The target is a PspA-associated domain-containing protein from a member of the Pseudomonadota; the sequence shown may be a single domain of it. The binder is an antibody Fv, made of a heavy-chain and a light-chain variable domain. Structures and binding outcomes alike were computed, by modelling each interface and judging the model, and nothing here was measured.

Target sequence: MIIRSFGHGQCELPEMHASALEMLDRRLLNALTTDDRSGYDQALIELHDLLDRNATPVPDDYLGTSDVIVPERGTDFAEAVALVLHGDIVQVST

Starting binder, heavy chain and light chain: VH: QVQLVQSGAEVKKPGASVKVSCKASGYTFTDYSLSWVRQAPGQGLEWMGWIEIDFDITNYAQKLQGRVTMTTDTSTSTAYMELRSLRSDDTAVYYCARFPNSDSSGLSLWGRGTLVTVSS VL: DIQMTQSPSSVSASVGDRVTITCRASQGISNYLAWYQQKPGKAPKLLIYAASSLQSGVPSRFSGSGSGTDFTLTISSLQPEDFATYYCQQFKKHPLTFGGGTKVEIK

Predicted complex (target, then binder):
Amino acid sequence: MIIRSFGHGQCELPEMHASALEMLDRRLLNALTTDDRSGYDQALIELHDLLDRNATPVPDDYLGTSDVIVPERGTDFAEAVALVLHGDIVQVST
Amino acid sequence: QVQLVQSGAEVKKPGASVKVSCKASGYTFTDYSLSWVRQAPGQGLEWMGWIEIDFDITNYAQKLQGRVTMTTDTSTSTAYMELRSLRSDDTAVYYCARFPNSDSSGLSLWGRGTLVTVSS
Amino acid sequence: DIQMTQSPSSVSASVGDRVTITCRASQGISNYLAWYQQKPGKAPKLLIYAASSLQSGVPSRFSGSGSGTDFTLTISSLQPEDFATYYCQQFKKHPLTFGGGTKVEIK
Repeated sequence: MIIRSFGHGQCELPEMHASALEMLDRRLLNALTTDDRSGYDQALIELHDLLDRNATPVPDDYLGTSDVIVPERGTDFAEAVALVLHGDIVQVST
Repeated sequence: QVQLVQSGAEVKKPGASVKVSCKASGYTFTDYSLSWVRQAPGQGLEWMGWIEIDFDITNYAQKLQGRVTMTTDTSTSTAYMELRSLRSDDTAVYYCARFPNSDSSGLSLWGRGTLVTVSS
Repeated sequence: DIQMTQSPSSVSASVGDRVTITCRASQGISNYLAWYQQKPGKAPKLLIYAASSLQSGVPSRFSGSGSGTDFTLTISSLQPEDFATYYCQQFKKHPLTFGGGTKVEIK
């Protein structure tokens, strides 16, 4: 699974971690839709901790598309809402 | 010393439950996931499932779905695997193993195993 | 589920022999494959990760090769401590299935 932090490079998450990513991504978007700022902040931290632990960088010469696009670490709530409304975020598809 | 210490052998009757513990030491428990793997006598290794400890997120083998629960207690750095509605073909050695991260693919750290015997 | 077919199921060999064990995945797993050694009454020990990378502390007589669906573990010169059962495991996607095992026995 190829993940991109918006404004950053791509990484590959082994498919064995896909369920964890899907759950964190769902928590993130639920926090955005219910105006839960602290839940959003926590979910974004946990999502990036998952990626930092388990994903590997994709080489700079990789030209494929990303399966999932997430806000970069530290993106505040208002910025994230704007990213979602503009269609810049690609959620885990099931 | 980096290690996983498992609870002792158990003898159970069919229909009972068993809860095996796995205590981690020498590393930061919440930085890794744990897998559970079992091996019936004279048989190969069977992956049972894992738990992502920080997030309490689990994935179980389909054949065990509904009978198994994997949990952790972060205050004691201990993982638990509970198997319910035991059958004779659940007789096996049960291992906990540290799930890989990006720097170490494969199960590099194993407990020594817990024999669970299910007999009438 | 990704099936892992391991062959042979057993091999009888002498000290100094070259031993080759194969593992075939039912679908492509890239290099998401590990090899383990297990001795009776002991937990498995990781030998090879990422199909070809040698785990720290594992002797250089062990090597792994392959990508996609076909993988090989090679022991270039069998030693007395290498008589054991060997397993492959894929970690491309859940469930993280093992091969059936290959028992390497003393002739």

Residues are numbered sequentially along each chain, not by an antibody numbering scheme.

The target site is mostly helical. One stretch runs from Glu15 to Arg27, another from Glu46 to Asn54, with Pro14 and Thr56 in neighboring loops. Its surface is mixed: Met16, Ala20, Met23, Leu24 and Leu50 are greasy, Glu15, Glu46 and Asp49 are acidic, and Arg27 and Arg53 are basic. His17 can both stack and hydrogen-bond.

The starting binder had no reliably modelled placement on this site, so its contacts could not be read at the outset. In each round, one edit was made to the parent, the best design so far.

Round 1: heavy-chain S102P

Ser102 sits in CDR-H3, the third heavy-chain loop. The edit replaced a small polar residue with a rigid ring. No dependable contact could be assigned to Ser102 in the parent.

With S102P in place, the binder was predicted to bind the target worse, so the parent stayed as it was. Pro102 had no trustworthy contacts either. Proline's stiffness may have disturbed the loop, but the model cannot confirm it.

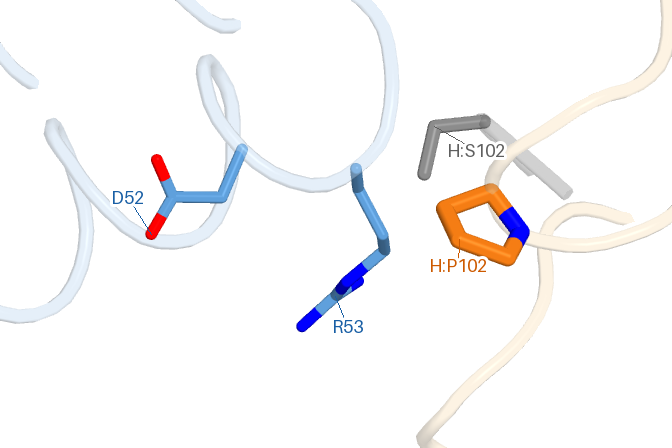
Heavy-chain S102P, with the old side chain gray, the new one orange and target residues Asp52 and Arg53 blue; the old binder is laid onto the new pose. The close-ups each come from a single predicted structure, whose polar contacts are dashed; the text follows the consensus of the predictions, so the two can differ.

Round 2: light-chain Y32H

Tyr32 lies in CDR-L1. The edit kept an aromatic ring but made it smaller and more polar. The parent's model gave no dependable contact for Tyr32.

With Y32H, the overall complex was predicted to be more loosely bound, and the parent was kept. His32 gained no readable contact. The loss of aromatic surface is a possible reason, though only a tentative one.

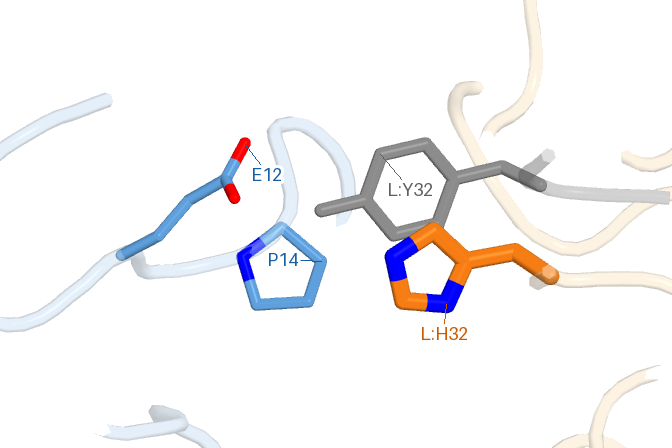
Light-chain Y32H, shown with target residues Glu12 and Pro14.

Round 3: heavy-chain S102E

This edit returned to Ser102 in CDR-H3, still without a readable contact in the parent, and put a longer, negatively charged side chain there.

S102E was flagged as probably indistinguishable from the parent in predicted binding, and it was not carried forward. Glu102 had no well-placed partner in the model, so the contacts do not explain why the added charge made no difference.

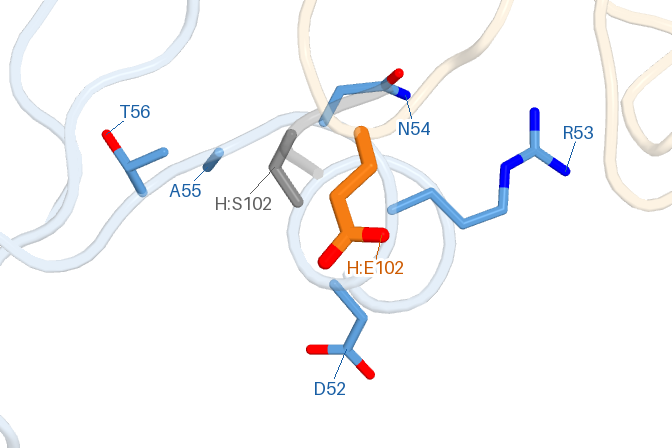
Heavy-chain S102E, shown with target residues Asp52, Arg53, Asn54, Ala55 and Thr56.

Round 4: heavy-chain I57Y

Ile57 belongs to CDR-H2. The edit exchanged a branched, purely greasy side chain for a larger aromatic one with a hydroxyl group. What Ile57 touched in the parent was unresolved.

With I57Y in place, the binder was predicted to bind the target worse, and the parent was unchanged. Tyr57 had no reliable contacts. Its extra bulk may have fitted poorly, but that is an inference from size alone.

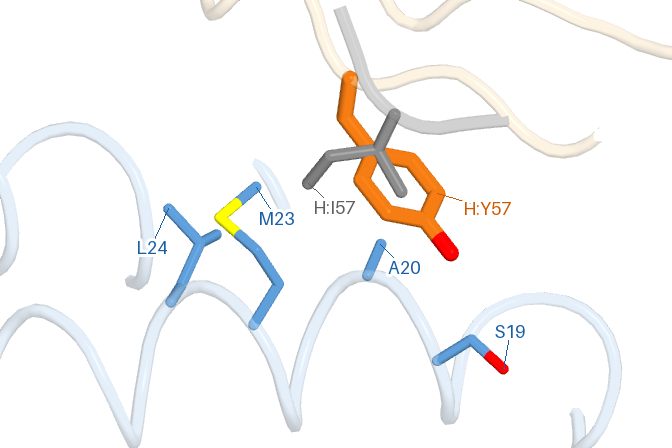
Heavy-chain I57Y, shown with target residues Ser19, Ala20, Met23 and Leu24.

Round 5: heavy-chain P100T

Pro100 is in CDR-H3, where it restricts the backbone. Threonine is more flexible and more polar. The parent showed no dependable contact for Pro100.

With P100T, the overall complex was predicted to be more loosely bound, so Pro100 was retained. Thr100 had no readable contact. A less restrained loop could be the cause.

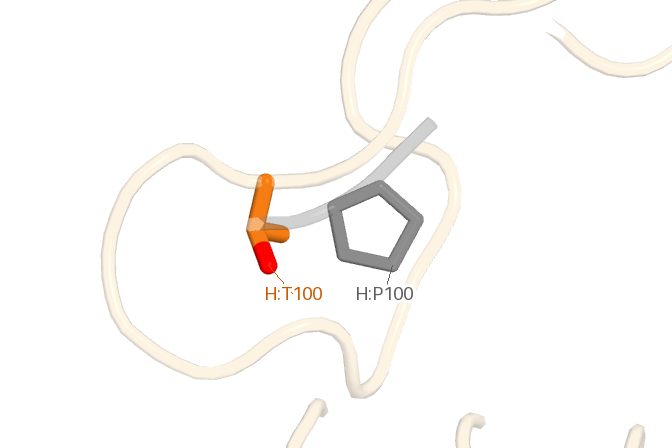
Heavy-chain P100T, with the old binder laid onto the new pose; no target residue is close enough to be drawn.

Round 6: heavy-chain E52S

Glu52 sits in CDR-H2. The edit removed its negative charge and most of its length, leaving a small hydroxyl-bearing side chain. Glu52 had no assignable partner in the parent.

E52S was flagged as probably looser than the parent in predicted binding, and Glu52 stayed. Ser52 had no assignable partner either. Serine's short reach may have mattered, but the contacts do not settle it.

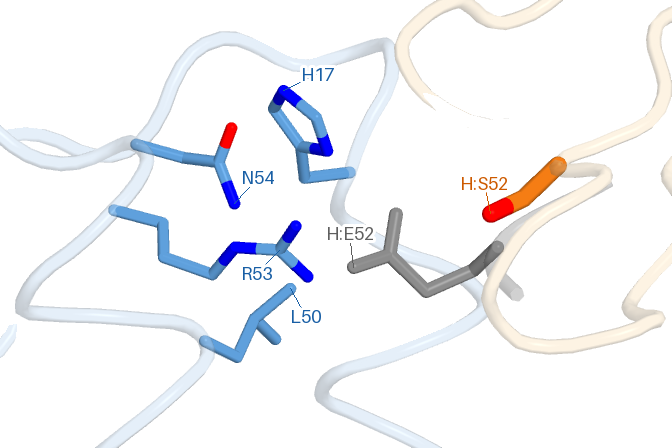
Heavy-chain E52S, shown with target residues His17, Leu50, Arg53 and Asn54.

Round 7: heavy-chain T30G

Thr30 is in CDR-H1, with no readable contact in the parent. Glycine took away its side chain altogether.

With T30G in place, the binder was predicted to bind the target about the same, and the edit was not kept. Gly30 made only marginal contact with the target's Arg53. So slight a touch would not be expected to change much.

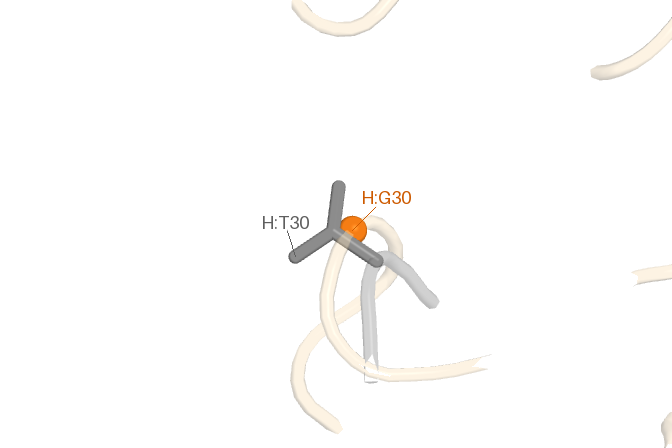
Heavy-chain T30G; no target residue is close enough to be drawn.

Round 8: light-chain F91M

Phe91 lies in CDR-L3. Methionine is also greasy, but flexible and not aromatic. The parent gave no dependable contact for Phe91.

With F91M, the overall complex was predicted to be more loosely bound, and Phe91 was kept. Met91 had no reliable contacts, so the reason remains open.

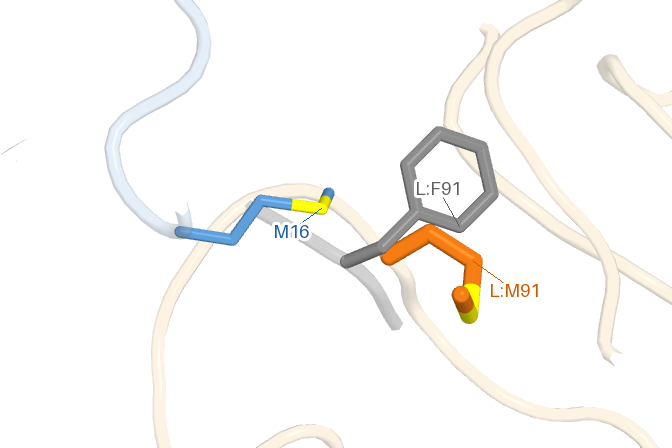
Light-chain F91M, shown with target residue Met16.

Round 9: heavy-chain S102R

Here Ser102, whose contacts in the parent were still unresolved, was replaced by a long, positively charged side chain.

S102R was flagged as probably indistinguishable from the parent in predicted binding, and the parent stood. Arg102 had no readable partner. Since glutamate at this position had also been neutral, the predictions showed no clear preference for either charge.

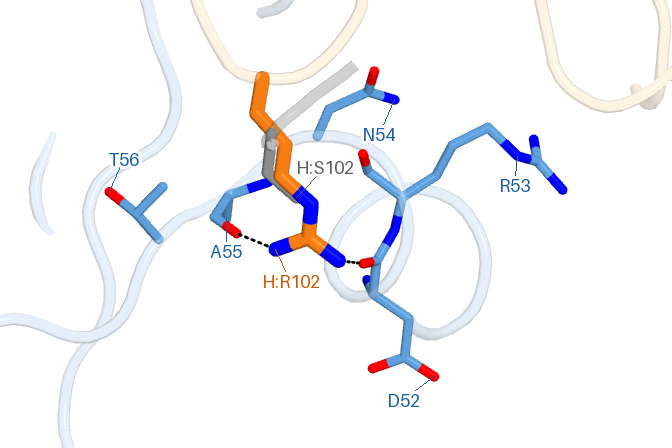
Heavy-chain S102R, shown with target residues Asp52, Arg53, Asn54, Ala55 and Thr56.

Round 10: heavy-chain D31T

Asp31 is in CDR-H1. Threonine removed its negative charge while staying small. Asp31 had no dependable contact in the parent.

With D31T in place, the binder was predicted to bind the target about the same, and Asp31 was retained. Thr31 only grazed the target's Arg53, perhaps because it is too small to cover much of it.

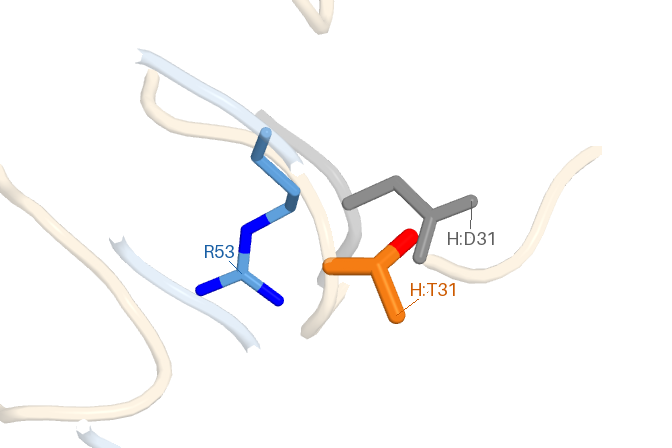
Heavy-chain D31T, shown with target residue Arg53.

Round 11: heavy-chain E52Y

This edit put a large aromatic residue with a hydroxyl group at position 52 in CDR-H2. The parent's Glu52 still had no readable contact.

With E52Y, the overall complex was predicted to be far more tightly bound, and the edit was carried forward. Tyr52 hydrogen-bonded to the target's His17 and lay against His17, Ala20 and Leu50. An aromatic side chain probably suits this partly greasy patch better than a charged one. The new parent also had a readable interface.

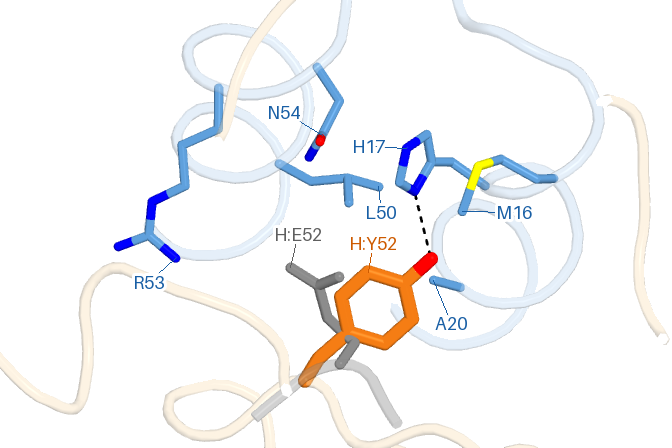
Heavy-chain E52Y, shown with target residues Met16, His17, Ala20, Leu50, Arg53 and Asn54.

Round 12: heavy-chain D31Y

In the new parent, Asp31 in CDR-H1 made only slight contact with the target's Arg53. The edit gave up its negative charge for a broad aromatic ring.

D31Y was flagged as probably tighter than the parent in predicted binding, and it joined E52Y in the parent. Tyr31 rested firmly against Arg53. The larger surface probably made up for the lost charge.

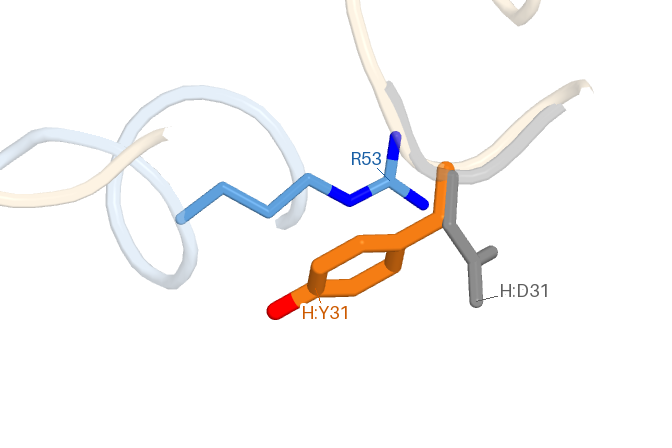
Heavy-chain D31Y, shown with target residue Arg53.

Round 13: heavy-chain D103T

Asp103 in CDR-H3 just brushed the target's Thr56. Threonine removed the charge and added a methyl group.

With D103T in place, the binder was predicted to bind the target about the same, so Asp103 stayed. Thr103 sat more closely against Thr56, but this extra contact brought no predicted gain. The contacts do not show why.

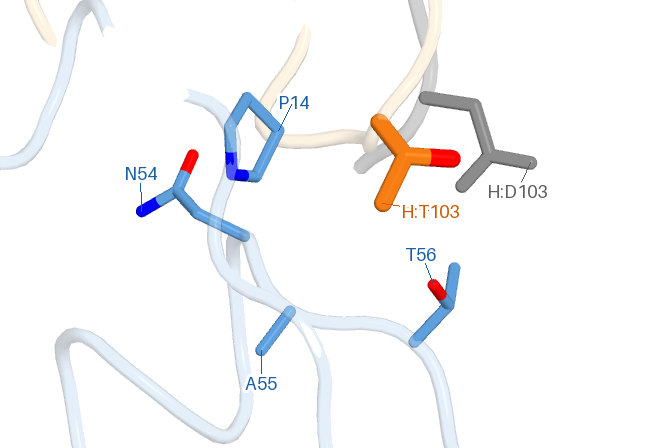
Heavy-chain D103T, shown with target residues Pro14, Asn54, Ala55 and Thr56.

Round 14: light-chain L96Y

Leu96 in CDR-L3 nestled against the target's Met16, one greasy side chain on another. Tyrosine brought a larger ring and a polar hydroxyl group.

With L96Y, the overall complex was predicted to be far more loosely bound, and Leu96 was kept. The modelled placement was no longer dependable, and Tyr96 had no readable contact. Tyrosine may simply have been too large here.

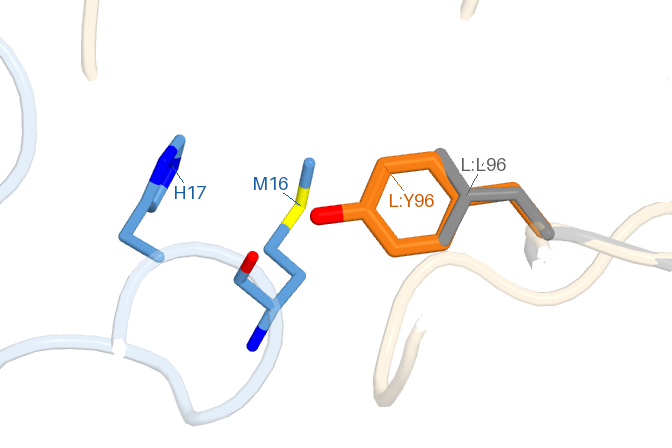
Light-chain L96Y, laid onto the earlier design's pose, with target residues Met16 and His17.

Round 15: light-chain F91L

Phe91 in CDR-L3 also lay against the target's Met16. Leucine kept the greasy character but gave up the aromatic ring.

F91L was flagged as probably indistinguishable from the parent in predicted binding, and Phe91 stayed. Leu91 touched Met16 only lightly, and a backbone-to-backbone hydrogen bond between heavy-chain Ser102 and the target's Arg53 disappeared. Why these losses carried no predicted cost is unclear.

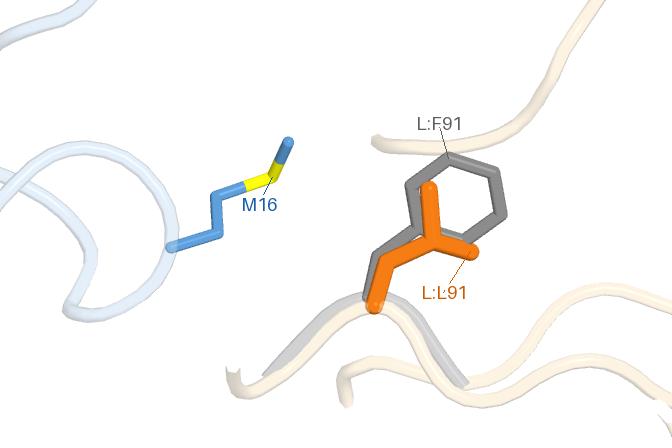
Light-chain F91L, shown with target residue Met16.

Round 16: heavy-chain Y52H

Tyr52 in CDR-H2 was hydrogen-bonded to the target's His17 and lay against His17, Ala20 and Leu50. Histidine is also aromatic and can hydrogen-bond, but it is smaller and more polar.

With Y52H in place, the binder was predicted to bind the target far worse, so Tyr52 was retained. The model lost its reliable placement, and His52 had no readable contact. The smaller ring may not have filled the patch.

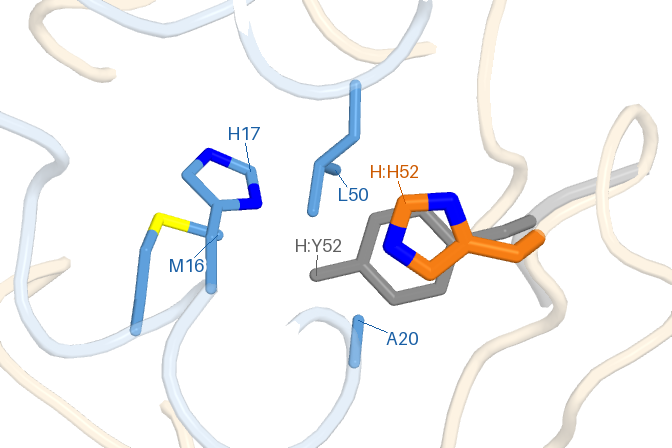
Heavy-chain Y52H, laid onto the earlier design's pose, with target residues Met16, His17, Ala20 and Leu50.

Round 17: heavy-chain Y52V

The parent's Tyr52 still made the same contacts with His17, Ala20 and Leu50. Valine is greasy but small, and its side chain cannot hydrogen-bond.

With Y52V, the overall complex was predicted to be far more loosely bound, and Tyr52 stayed in the parent. Val52 had no dependable contacts. Greasiness alone was apparently not enough here.

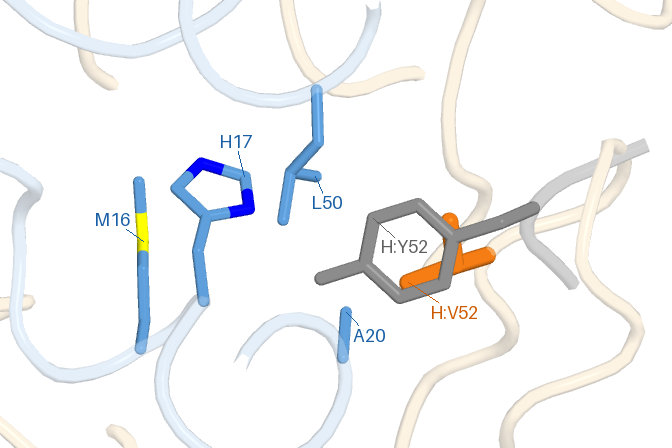
Heavy-chain Y52V, shown with target residues Met16, His17, Ala20 and Leu50.

The overall best

The best design carried two edits, heavy-chain E52Y and D31Y, and was predicted to bind far better than the starting binder.

Final binder, heavy chain and light chain: VH: QVQLVQSGAEVKKPGASVKVSCKASGYTFTYYSLSWVRQAPGQGLEWMGWIYIDFDITNYAQKLQGRVTMTTDTSTSTAYMELRSLRSDDTAVYYCARFPNSDSSGLSLWGRGTLVTVSS VL: DIQMTQSPSSVSASVGDRVTITCRASQGISNYLAWYQQKPGKAPKLLIYAASSLQSGVPSRFSGSGSGTDFTLTISSLQPEDFATYYCQQFKKHPLTFGGGTKVEIK

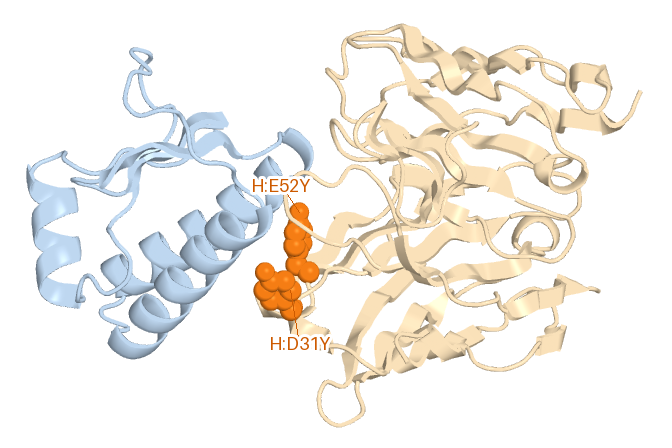
The whole final complex, with the target pale blue, the binder pale orange and the side chains that differ from the start as orange spheres.

What this target wants from a binder

The predictions favored a large aromatic side chain that can also hydrogen-bond at heavy-chain position 52, facing His17, Ala20 and Leu50. Tyrosine did far better than glutamate, histidine or valine in direct comparisons. Serine was tried only in the starting binder, where it fell behind glutamate.

At heavy-chain position 31, they favored tyrosine's broad surface against Arg53. Threonine made no difference there, though it was tested before Tyr52 was in place.

Elsewhere in CDR-H2, Ile57 lay among Ala20, Met23, Leu24 and Arg27, and Phe55 covered Leu24 and Leu50, which favors greasy side chains. Tyrosine at position 57 was predicted to be worse. Asp54 formed a salt bridge with Arg53, though it also sat close to the like-charged Asp49.

In the light chain, Leu96 and Phe91 both met Met16. Position 96 favored leucine strongly over tyrosine. Position 91 was less clear: leucine matched phenylalanine, while methionine did worse in the starting binder. Lys92 paired with Glu15, suggesting that a positive charge suits that spot, although no edit tested it. Tyr32 met Pro14 and was preferred to histidine.

In CDR-H3, the predictions advised against proline at position 102 and against losing Pro100. Adding either charge at position 102, or extra contact with Thr56 from position 103, brought no expected gain.